# Designing a minibinder for a DksA/TraR zinc finger protein

The surface this binder covers, on a bacterial DksA/TraR C4-type zinc finger domain-containing protein, spans two long helices and part of the zinc finger region. Charged side chains surround its hydrophobic patches.

Target sequence: MRDLSRFKIRLEEMREILKSRLKVIEGEGPRYAGSEEVDIANYMNEMDSLYREKEECERTLKRVEKALKRFEKGTYGLCVDCGKEISEERLEVVPFAERCIECEKKINKVGRK

Starting binder, 94 residues: SPYERLLKALKALEKQADGEAAKSVREIIEIVKKSNGGLSPEDLEELKRRAKNIIKKDPEFKEAIQNLFILFIAVYPDQAPLLFKIQAEVFSDQ

Here is the predicted structure of the unmutated complex.
């Protein structure tokens, strides 16, 4: 049985970083400074940027939390598609990986156009 | 350490990549090695460009790039807002 506990620690650290950023984003908002067309355009650009950042943080956080739940279930490090062990080398690069590199390539080959 | 963790992940990614993607990872490694406790605006722009290129050429490394930005934030926490914004830009253009 492999000792993957270092990846749990990394995932917990990642979770805190992402949660901290989401909390800041929830408290941040561009202030509406006036009714000029330039002020409105700047407001909309800032809101669009914050929205995109929030979406990416939430997406990454979901993957991290799912990986931590797999630790609790005893399935962390097993490919969800083929059941084989995900290499530690791959987990060094993607601690929240759900698929081994071979299965990941299959999905990306089909989706590449 | 966060720094050693970032370099280890980059070197592992370089080993897994080939061709243009591996070259882009090597350029990111050079940014990390020559930084003096912070990322210059030029470093941030090159990181963004290289990250986009890796994802475009080799989408199977998309998750690796997601993790990479978090590792960068751990090393340069004072620049977290900039790094999160760049991450969002990299993934919103895909």
């Amino acid at each position: 049985m492999r000792d993957l506990s270092r990846f749990k620690i990394r995932l917990e650290e990642m979770r805190e970083i992402l949660k901290s950023r989401l909390k800041v984003i929830e408290g941040e908002g561009p202030r509406y400074a006036g009714s000029e067309e330039v002020d409105i355009a700047n407001y909309m650009n800032e809101m669009d940027s914050l929205y995109r950042e929030k979406e990416e943080c939430e997406r990454t956080l979901k993957r991290v939390e799912k990986a931590l739940k797999r630790f609790e279930k005893g399935t962390y490090g097993l490919c969800v598609d083929c059941g084989k062990e995900i290499s530690e080398e791959r987990l060094e690069v993607v601690p929240f990986a759900e698929r081994c590199i071979e299965c990941e390539k299959k999905i990306n080959k089909v989706g590449r156009k | 350490s966060p720094y050693e963790r970032l370099l280890k992940a980059l070197k592992a990614l370089e080993k897994q990549a080939d061709g243009e993607a591996a070259k882009s990872v090597r350029e990111i490694i050079e940014i990390v090695k020559k930084s003096n406790g912070g990322l210059s605006p030029e470093d941030l722009e090159e990181l963004k460009r290289r990250a986009k290129n890796i994802i475009k050429k080799d989408p199977e490394f998309k998750e690796a790039i997601q993790n990479l930005f978090i590792l960068f934030i751990a090393v340069y926490p004072d620049q977290a807002p900039l790094l999160f914004k760049i991450q969002a830009e990299v993934f919103s253009d895909q």

All structures and outcomes here are computed rather than measured, and may be mistaken. Each candidate carries mutations in the binder and is compared with the baseline, the best design so far.

## Helices 4 and 5 and the target's long helices

Q: Binder Gln66 hydrogen-bonds to target Glu56 and Arg63, and binder Ser92 rests on target Arg52. What happens with tryptophan in place of Gln66 and glutamine in place of Ser92?

A: Computed binding goes down sharply. Gln92 adds a backbone hydrogen bond to target Arg52. Trp66 packs against target Leu18, Glu56, Cys57 and Thr60, but loses both hydrogen bonds, which its bulk may not repay.

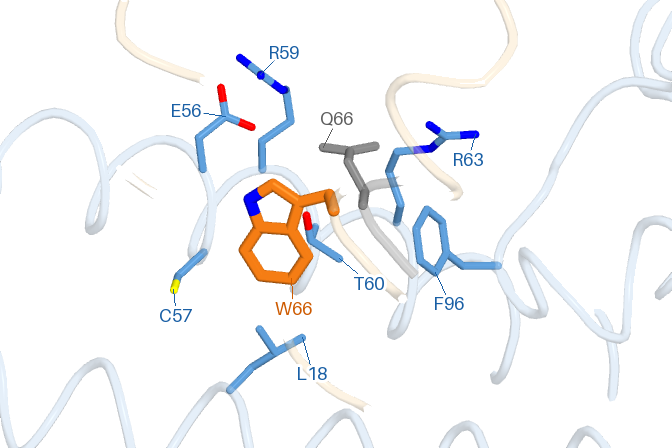
Tryptophan in place of Gln66 near target Glu56, Thr60 and Arg63, with the old side chain gray, the new one orange and target residues blue. Here and below, any dashes link polar atoms that lie close in one sampled model; the text goes by what most predictions agree on, which may be fewer bonds.

Q: Binder Ile73 grazes target Ile17, Lys85 grazes target Ser49 and Glu53, and Gln87 lies against target Glu56. What about valine in place of Ile73, arginine in place of Lys85 and histidine in place of Gln87?

A: The set is predicted to impair binding. Val73 packs on target Ile17, Arg85 stays peripheral and His87 still meets target Glu56. Binder Ser92 leaves target Arg52, but the contacts offer no clear explanation.

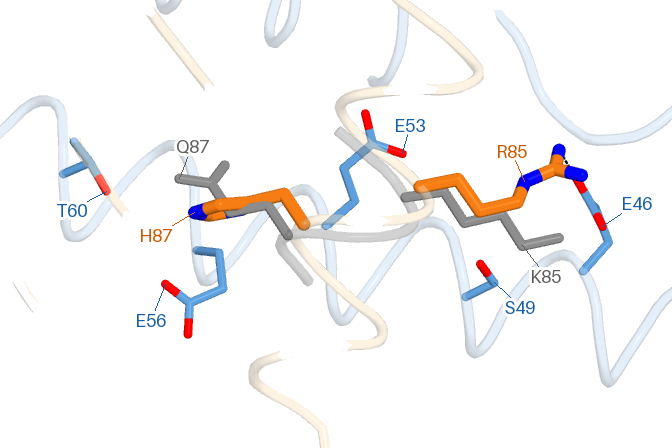
Arginine in place of Lys85 and histidine in place of Gln87, near target Ser49, Glu53 and Glu56.

Q: Binder Leu13 sits on target Val93, Pro59 brushes target Asn108, and Phe84 lies among target Ile17, Leu18, Arg21, Glu53 and Cys57. How do serine in place of Leu13, leucine in place of Pro59 and leucine in place of Phe84 fare?

A: They are predicted to be strongly deleterious. The binder cannot be placed reliably, so its new contacts are unknown. Shrinking two hydrophobic anchors at once is a plausible cause.

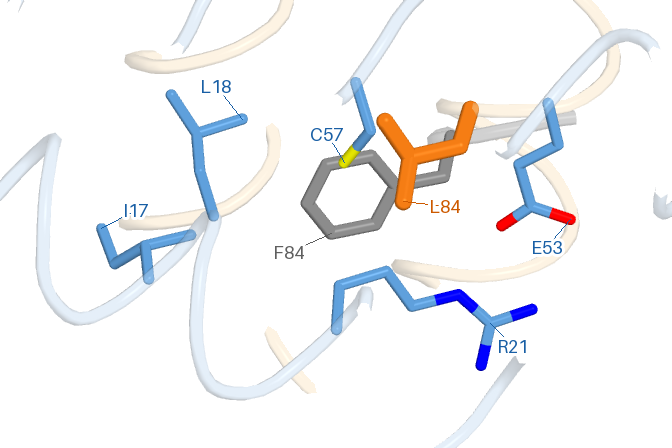
Leucine in place of Phe84, with target Ile17, Leu18, Arg21, Glu53 and Cys57.

## Helix 1 and the zinc finger region

Q: Binder Ala12 skims target Glu89 and Val93, while Gln16 hydrogen-bonds to the backbone of target Glu89. What follows from glutamate in place of Ala12 and methionine in place of Gln16?

A: Computed binding goes up, and this candidate becomes the baseline. Glu12 packs on target Glu89, and Met16 spreads over target Glu89, Arg90 and Val93. The added packing seems to outweigh losing the hydrogen bond and binder Lys15's salt bridge to target Glu89.

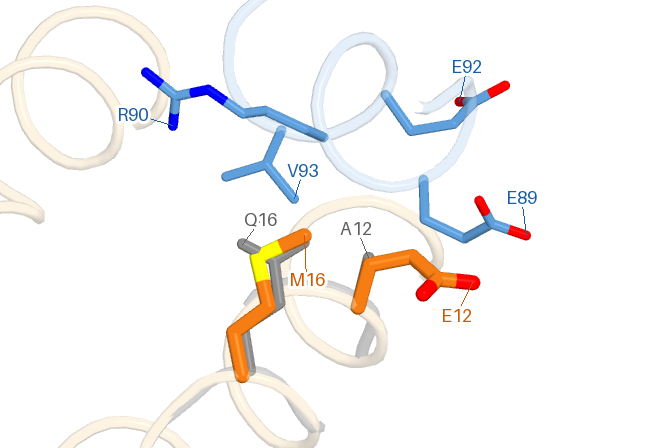
Methionine in place of Gln16 and glutamate in place of Ala12, beside target Glu89, Arg90 and Val93.

Q: Binder Glu12 now leans on target Glu89, and Ala74 just reaches target Ile17. What about aspartate in place of Glu12 and isoleucine in place of Ala74?

A: The pair is predicted to be deleterious. Ile74 gains packing on target Glu13 and Ile17. However, Asp12 sits near the like-charged target Glu92, which loses its salt bridge to binder Lys8. The shorter acid may place its charge poorly.

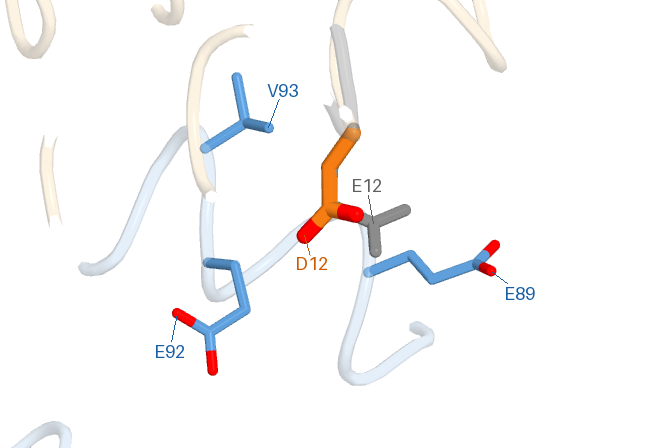
Aspartate in place of Glu12, with target Glu89, Glu92 and Val93.

## Helices 1 and 5 across the site

Q: In this baseline, binder Phe84 contacts target Ile17, Arg21 and Cys57, and Lys85 skirts target Ser49 and Glu53. What do valine in place of Phe84 and isoleucine in place of Lys85 do?

A: They are predicted to impair binding severely. Ile85 packs on target Ser49, while Val84 meets only target Glu53. Valine is probably too short to bridge the two target helices as the ring does.

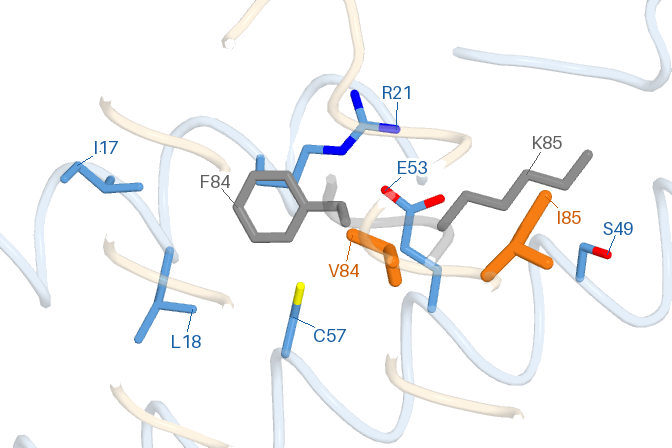
Valine in place of Phe84 and isoleucine in place of Lys85, near target Ile17, Arg21, Ser49 and Glu53.

Q: Binder Arg5 pairs with target Glu13 but also presses on the like-charged target Arg10, and Phe91 covers target Glu56. What about valine in place of Arg5 and isoleucine in place of Phe91?

A: The effect is predicted to be neutral, and the baseline stays. Val5 still touches target Arg10, and Ile91 target Glu56. Losing an attraction and a repulsion together may cancel out.

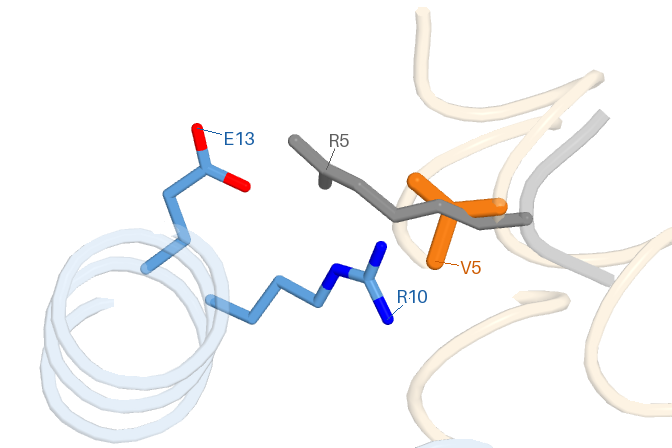
Valine in place of Arg5, with target Arg10 and Glu13.

Q: Binder Leu13 contacts target Val93, Ala88 nestles against target Arg52 and Glu53, and Phe91 meets target Glu56. How do asparagine in place of Leu13, glycine in place of Ala88 and glutamine in place of Phe91 fare?

A: Computed binding falls steeply. Asn13 and Gln91 keep their partners but bring polar groups to them, and Gly88 hardly reaches the target. Lost hydrophobic surface and a helix loosened by glycine could both contribute.

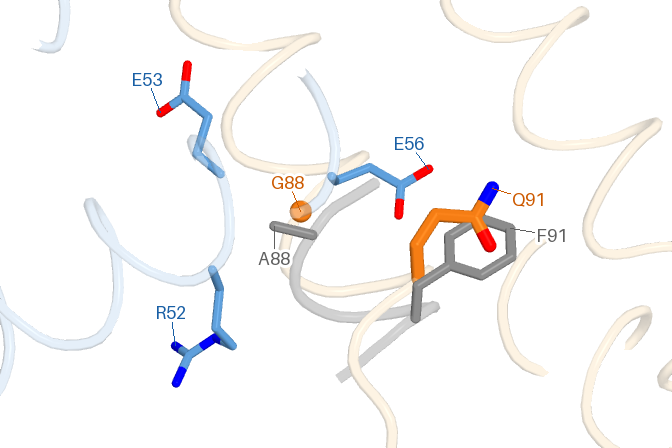
Glycine in place of Ala88 and glutamine in place of Phe91, facing target Arg52, Glu53 and Glu56.

Q: Binder Glu12 touches target Glu89, Met16 covers target Glu89, Arg90 and Val93, and Ser92 lies by target Arg52. What about aspartate in place of Glu12, glutamate in place of Met16 and valine in place of Ser92?

A: This candidate is predicted to be highly deleterious. Asp12 and Val92 retain their partners, but Glu16 only brushes target Arg90 and Ile101, and binder Lys8 again loses its salt bridge. Giving up methionine's packing for a charge is a likely cost.

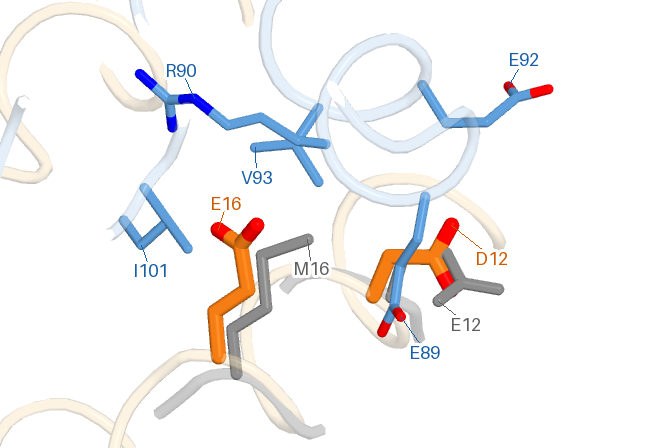
Aspartate in place of Glu12 and glutamate in place of Met16, near target Glu89, Arg90 and Val93.

## The loop, helix 4 and the surface around target Arg63

Q: Binder Glu60 lies on target Glu104 and Lys105, Lys62 has no steady partner, and Phe91 rests on target Glu56. What happens with valine in place of Glu60, glutamate in place of Lys62 and methionine in place of Phe91?

A: The trio is predicted to improve binding and is carried forward as the baseline. Val60 adds target Ile101 to its contacts, Glu62 forms salt bridges with target Arg59 and Arg63, and Met91 stays on target Glu56. Binder Gln66 also packs more closely. Better charge matching and hydrophobic contact may both help, though no mutation is isolated.

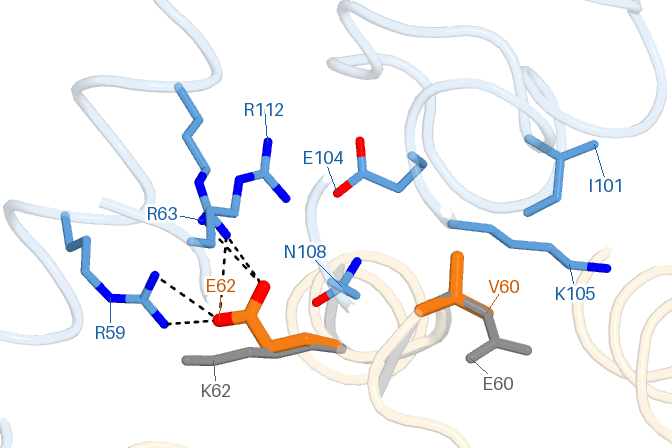
Valine in place of Glu60 and glutamate in place of Lys62, with target Arg59, Arg63, Ile101, Glu104 and Lys105.

Q: Binder Asn67 hydrogen-bonds to the backbone of target Val93 and packs on target Pro95 and Phe96, while Ala88 abuts target Glu53. What about phenylalanine in place of Asn67 and lysine in place of Ala88?

A: Computed binding drops a long way. Phe67 adds packing on target Met14 and Val93 but lacks the hydrogen bond, and Lys88 bonds to target Ser49. Binder Glu62 loses both salt bridges, suggesting that the bulkier residues shift the binder.

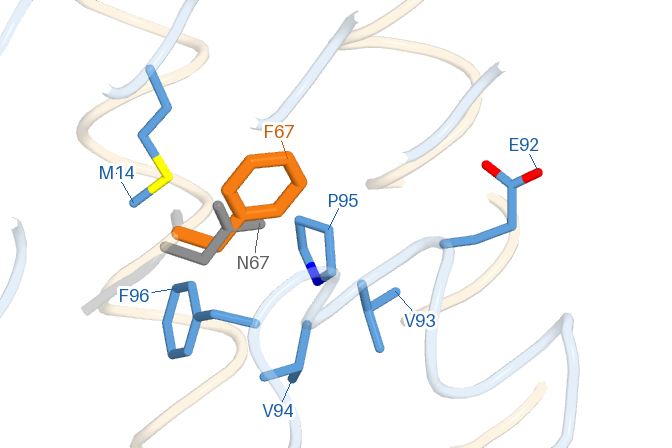
Phenylalanine in place of Asn67, among target Met14, Val93, Pro95 and Phe96.

Q: Binder Leu13 meets target Val93, and Glu62 pairs with target Arg59 and Arg63. Binder Glu63 pairs with target Arg63 and Arg90 while packing on target Val94 and Phe96. How do lysine in place of Leu13, aspartate in place of Glu62 and valine in place of Glu63 fare?

A: They are predicted to impair binding greatly. Lys13 brings a charge to target Val93, Asp62 switches to target Arg112, and Val63 keeps only the hydrophobic partners. Losing the polar network around target Arg63 probably contributes.

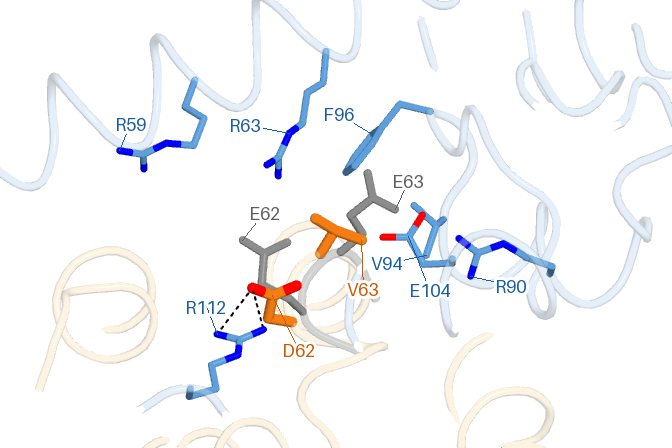
Valine in place of Glu63 and aspartate in place of Glu62, near target Arg59, Arg63, Arg90 and Arg112.

Q: Binder Glu63 bridges target Arg63 and Arg90 near the like-charged target Glu104, Asn67 bonds to target Val93, and Gln87 touches target Glu56. What about glutamine in place of Glu63, serine in place of Asn67 and phenylalanine in place of Gln87?

A: The combination is predicted to be neutral and is not kept. Gln63 still packs on target Arg63, Val94 and Phe96, Ser67 preserves the backbone hydrogen bond, and Phe87 lies on target Glu56. Relief from repulsion may offset the lost salt bridges.

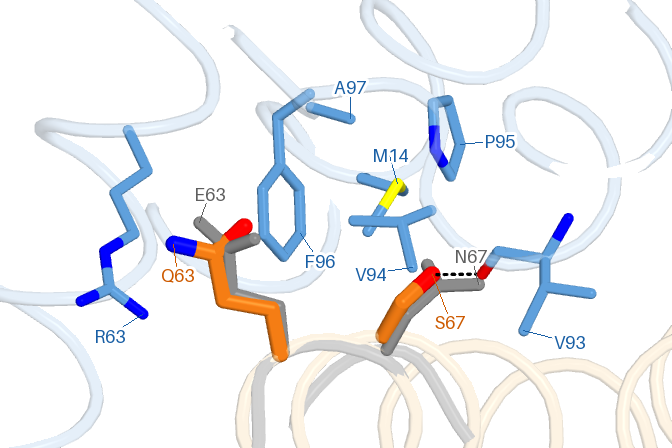
Glutamine in place of Glu63 and serine in place of Asn67, with target Arg63, Val93, Val94 and Phe96.

Q: Binder Glu62 engages target Arg59 and Arg63, and Gln66 hydrogen-bonds to target Glu56, Thr60 and Arg63. What follows from asparagine in place of Glu62 and histidine in place of Gln66?

A: A large fall in computed binding follows. Asn62 finds no stable partner, and His66 bonds only to target Glu56 and Thr60. Both let go of target Arg63, a likely reason.

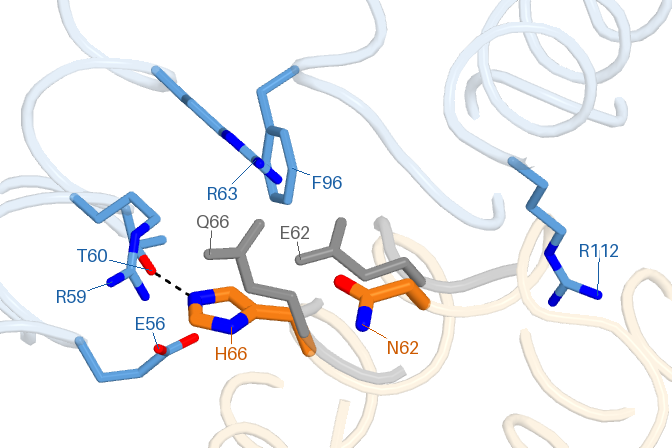
Histidine in place of Gln66 and asparagine in place of Glu62, near target Glu56, Arg59, Thr60 and Arg63.

## The rim and center of the interface

Q: Binder Lys8 packs on target Glu92, Ala9 skims target Glu92 and Val93, and Ala74 skims target Ile17. What about tyrosine in place of Lys8, glycine in place of Ala9 and valine in place of Ala74?

A: Computed binding is about unchanged, so the baseline stands. Tyr8 takes over the contact with target Glu92, while Gly9 and Val74 remain marginal. These rim positions appear to tolerate some variation.

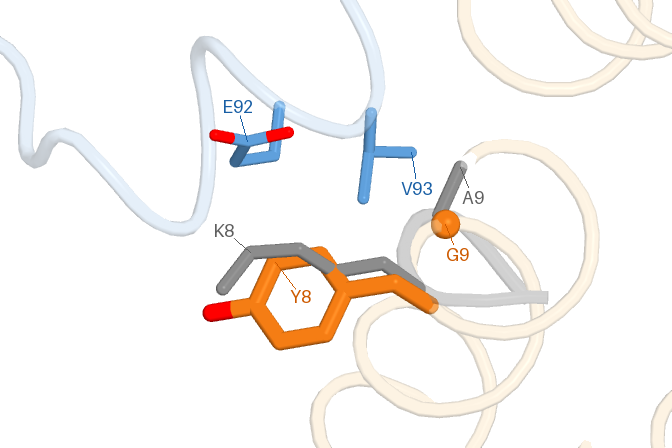
Tyrosine in place of Lys8 and glycine in place of Ala9, beside target Glu92 and Val93.

Q: Binder Glu63 pairs with target Arg63 and Arg90, and Ile73 grazes target Ile17. What do valine in place of Glu63 and glutamine in place of Ile73 do?

A: They are predicted to be very deleterious. Gln73 makes no lasting contact. Val63 stays on target Val94 and Phe96 but leaves target Arg63, as does binder Glu62. Since glutamine is tolerated at 63, length and polarity may matter more than charge.

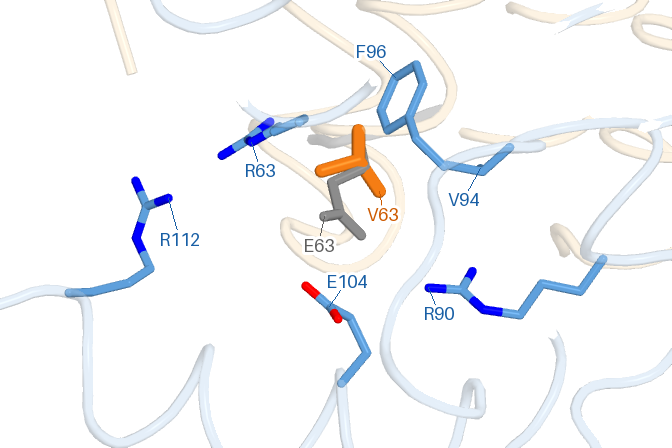
Valine in place of Glu63, with target Arg63, Arg90, Val94 and Phe96.

Q: Binder Arg5 meets target Arg10 and Glu13, Val60 packs on target Ile101, Glu104 and Lys105, and Gln66 bonds to target Glu56, Thr60 and Arg63. What about asparagine in place of Arg5, tyrosine in place of Val60 and aspartate in place of Gln66?

A: Computed binding goes down. Asn5 keeps only target Arg10, and Tyr60 adds a hydrogen bond to target Arg90. Asp66 retains target Thr60 and pairs with target Arg63, but loses target Glu56, while binder Glu62 loses target Arg63. Aspartate seems unable to serve all of glutamine's partners.

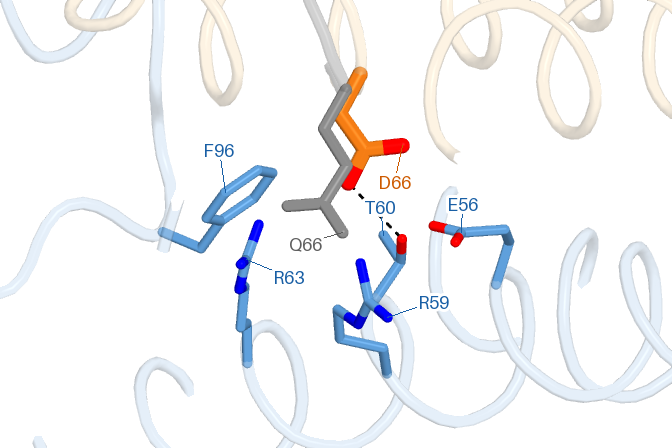
Aspartate in place of Gln66, with target Glu56, Thr60, Arg63 and Phe96.

## The whole interface

The best design combines the two retained candidates, carrying Glu12, Met16, Val60, Glu62 and Met91. It is predicted to bind far better than the start, with a confidently modelled interface.

Final binder: SPYERLLKALKELEKMADGEAAKSVREIIEIVKKSNGGLSPEDLEELKRRAKNIIKKDPVFEEAIQNLFILFIAVYPDQAPLLFKIQAEVMSDQ

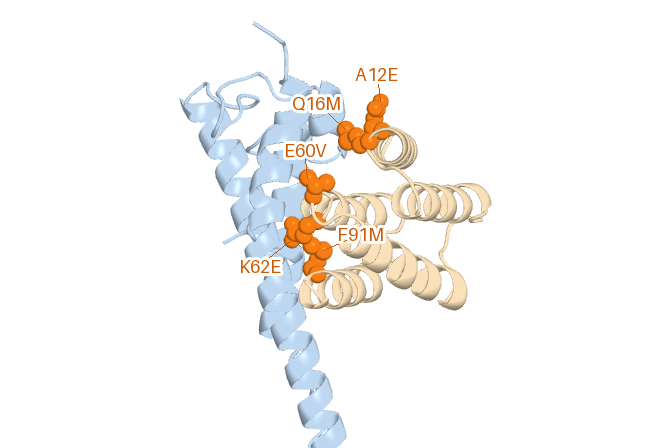
The final complex, with the target pale blue, the binder pale orange and side chains that differ from the start as orange spheres.

## What this target wants

Because mutations come in groups, preferences at single positions are inferences. The predictions favor hydrophobic binder residues on the target's nonpolar patches: Phe84 between the long helices, Ile70 on target Met14 and Leu18, Leu13 and Met16 on target Val93, and Val60 by target Ile101. Glutamate fares better than aspartate at binder position 12, and position 91 accepts several hydrophobic side chains.

Around target Arg63, they favor long polar binder residues: glutamate at 62, glutamate or glutamine at 63, and glutamine at 66. Binder position 67 suits a small hydrogen-bonding residue directed at the backbone of target Val93, and 88 suits alanine.

The predictions argue against shrinking binder Phe84, making positions 13 or 16 polar, shortening 62 or 63, and placing rings at 66 or 67, where extra packing does not appear to make up for lost hydrogen bonds.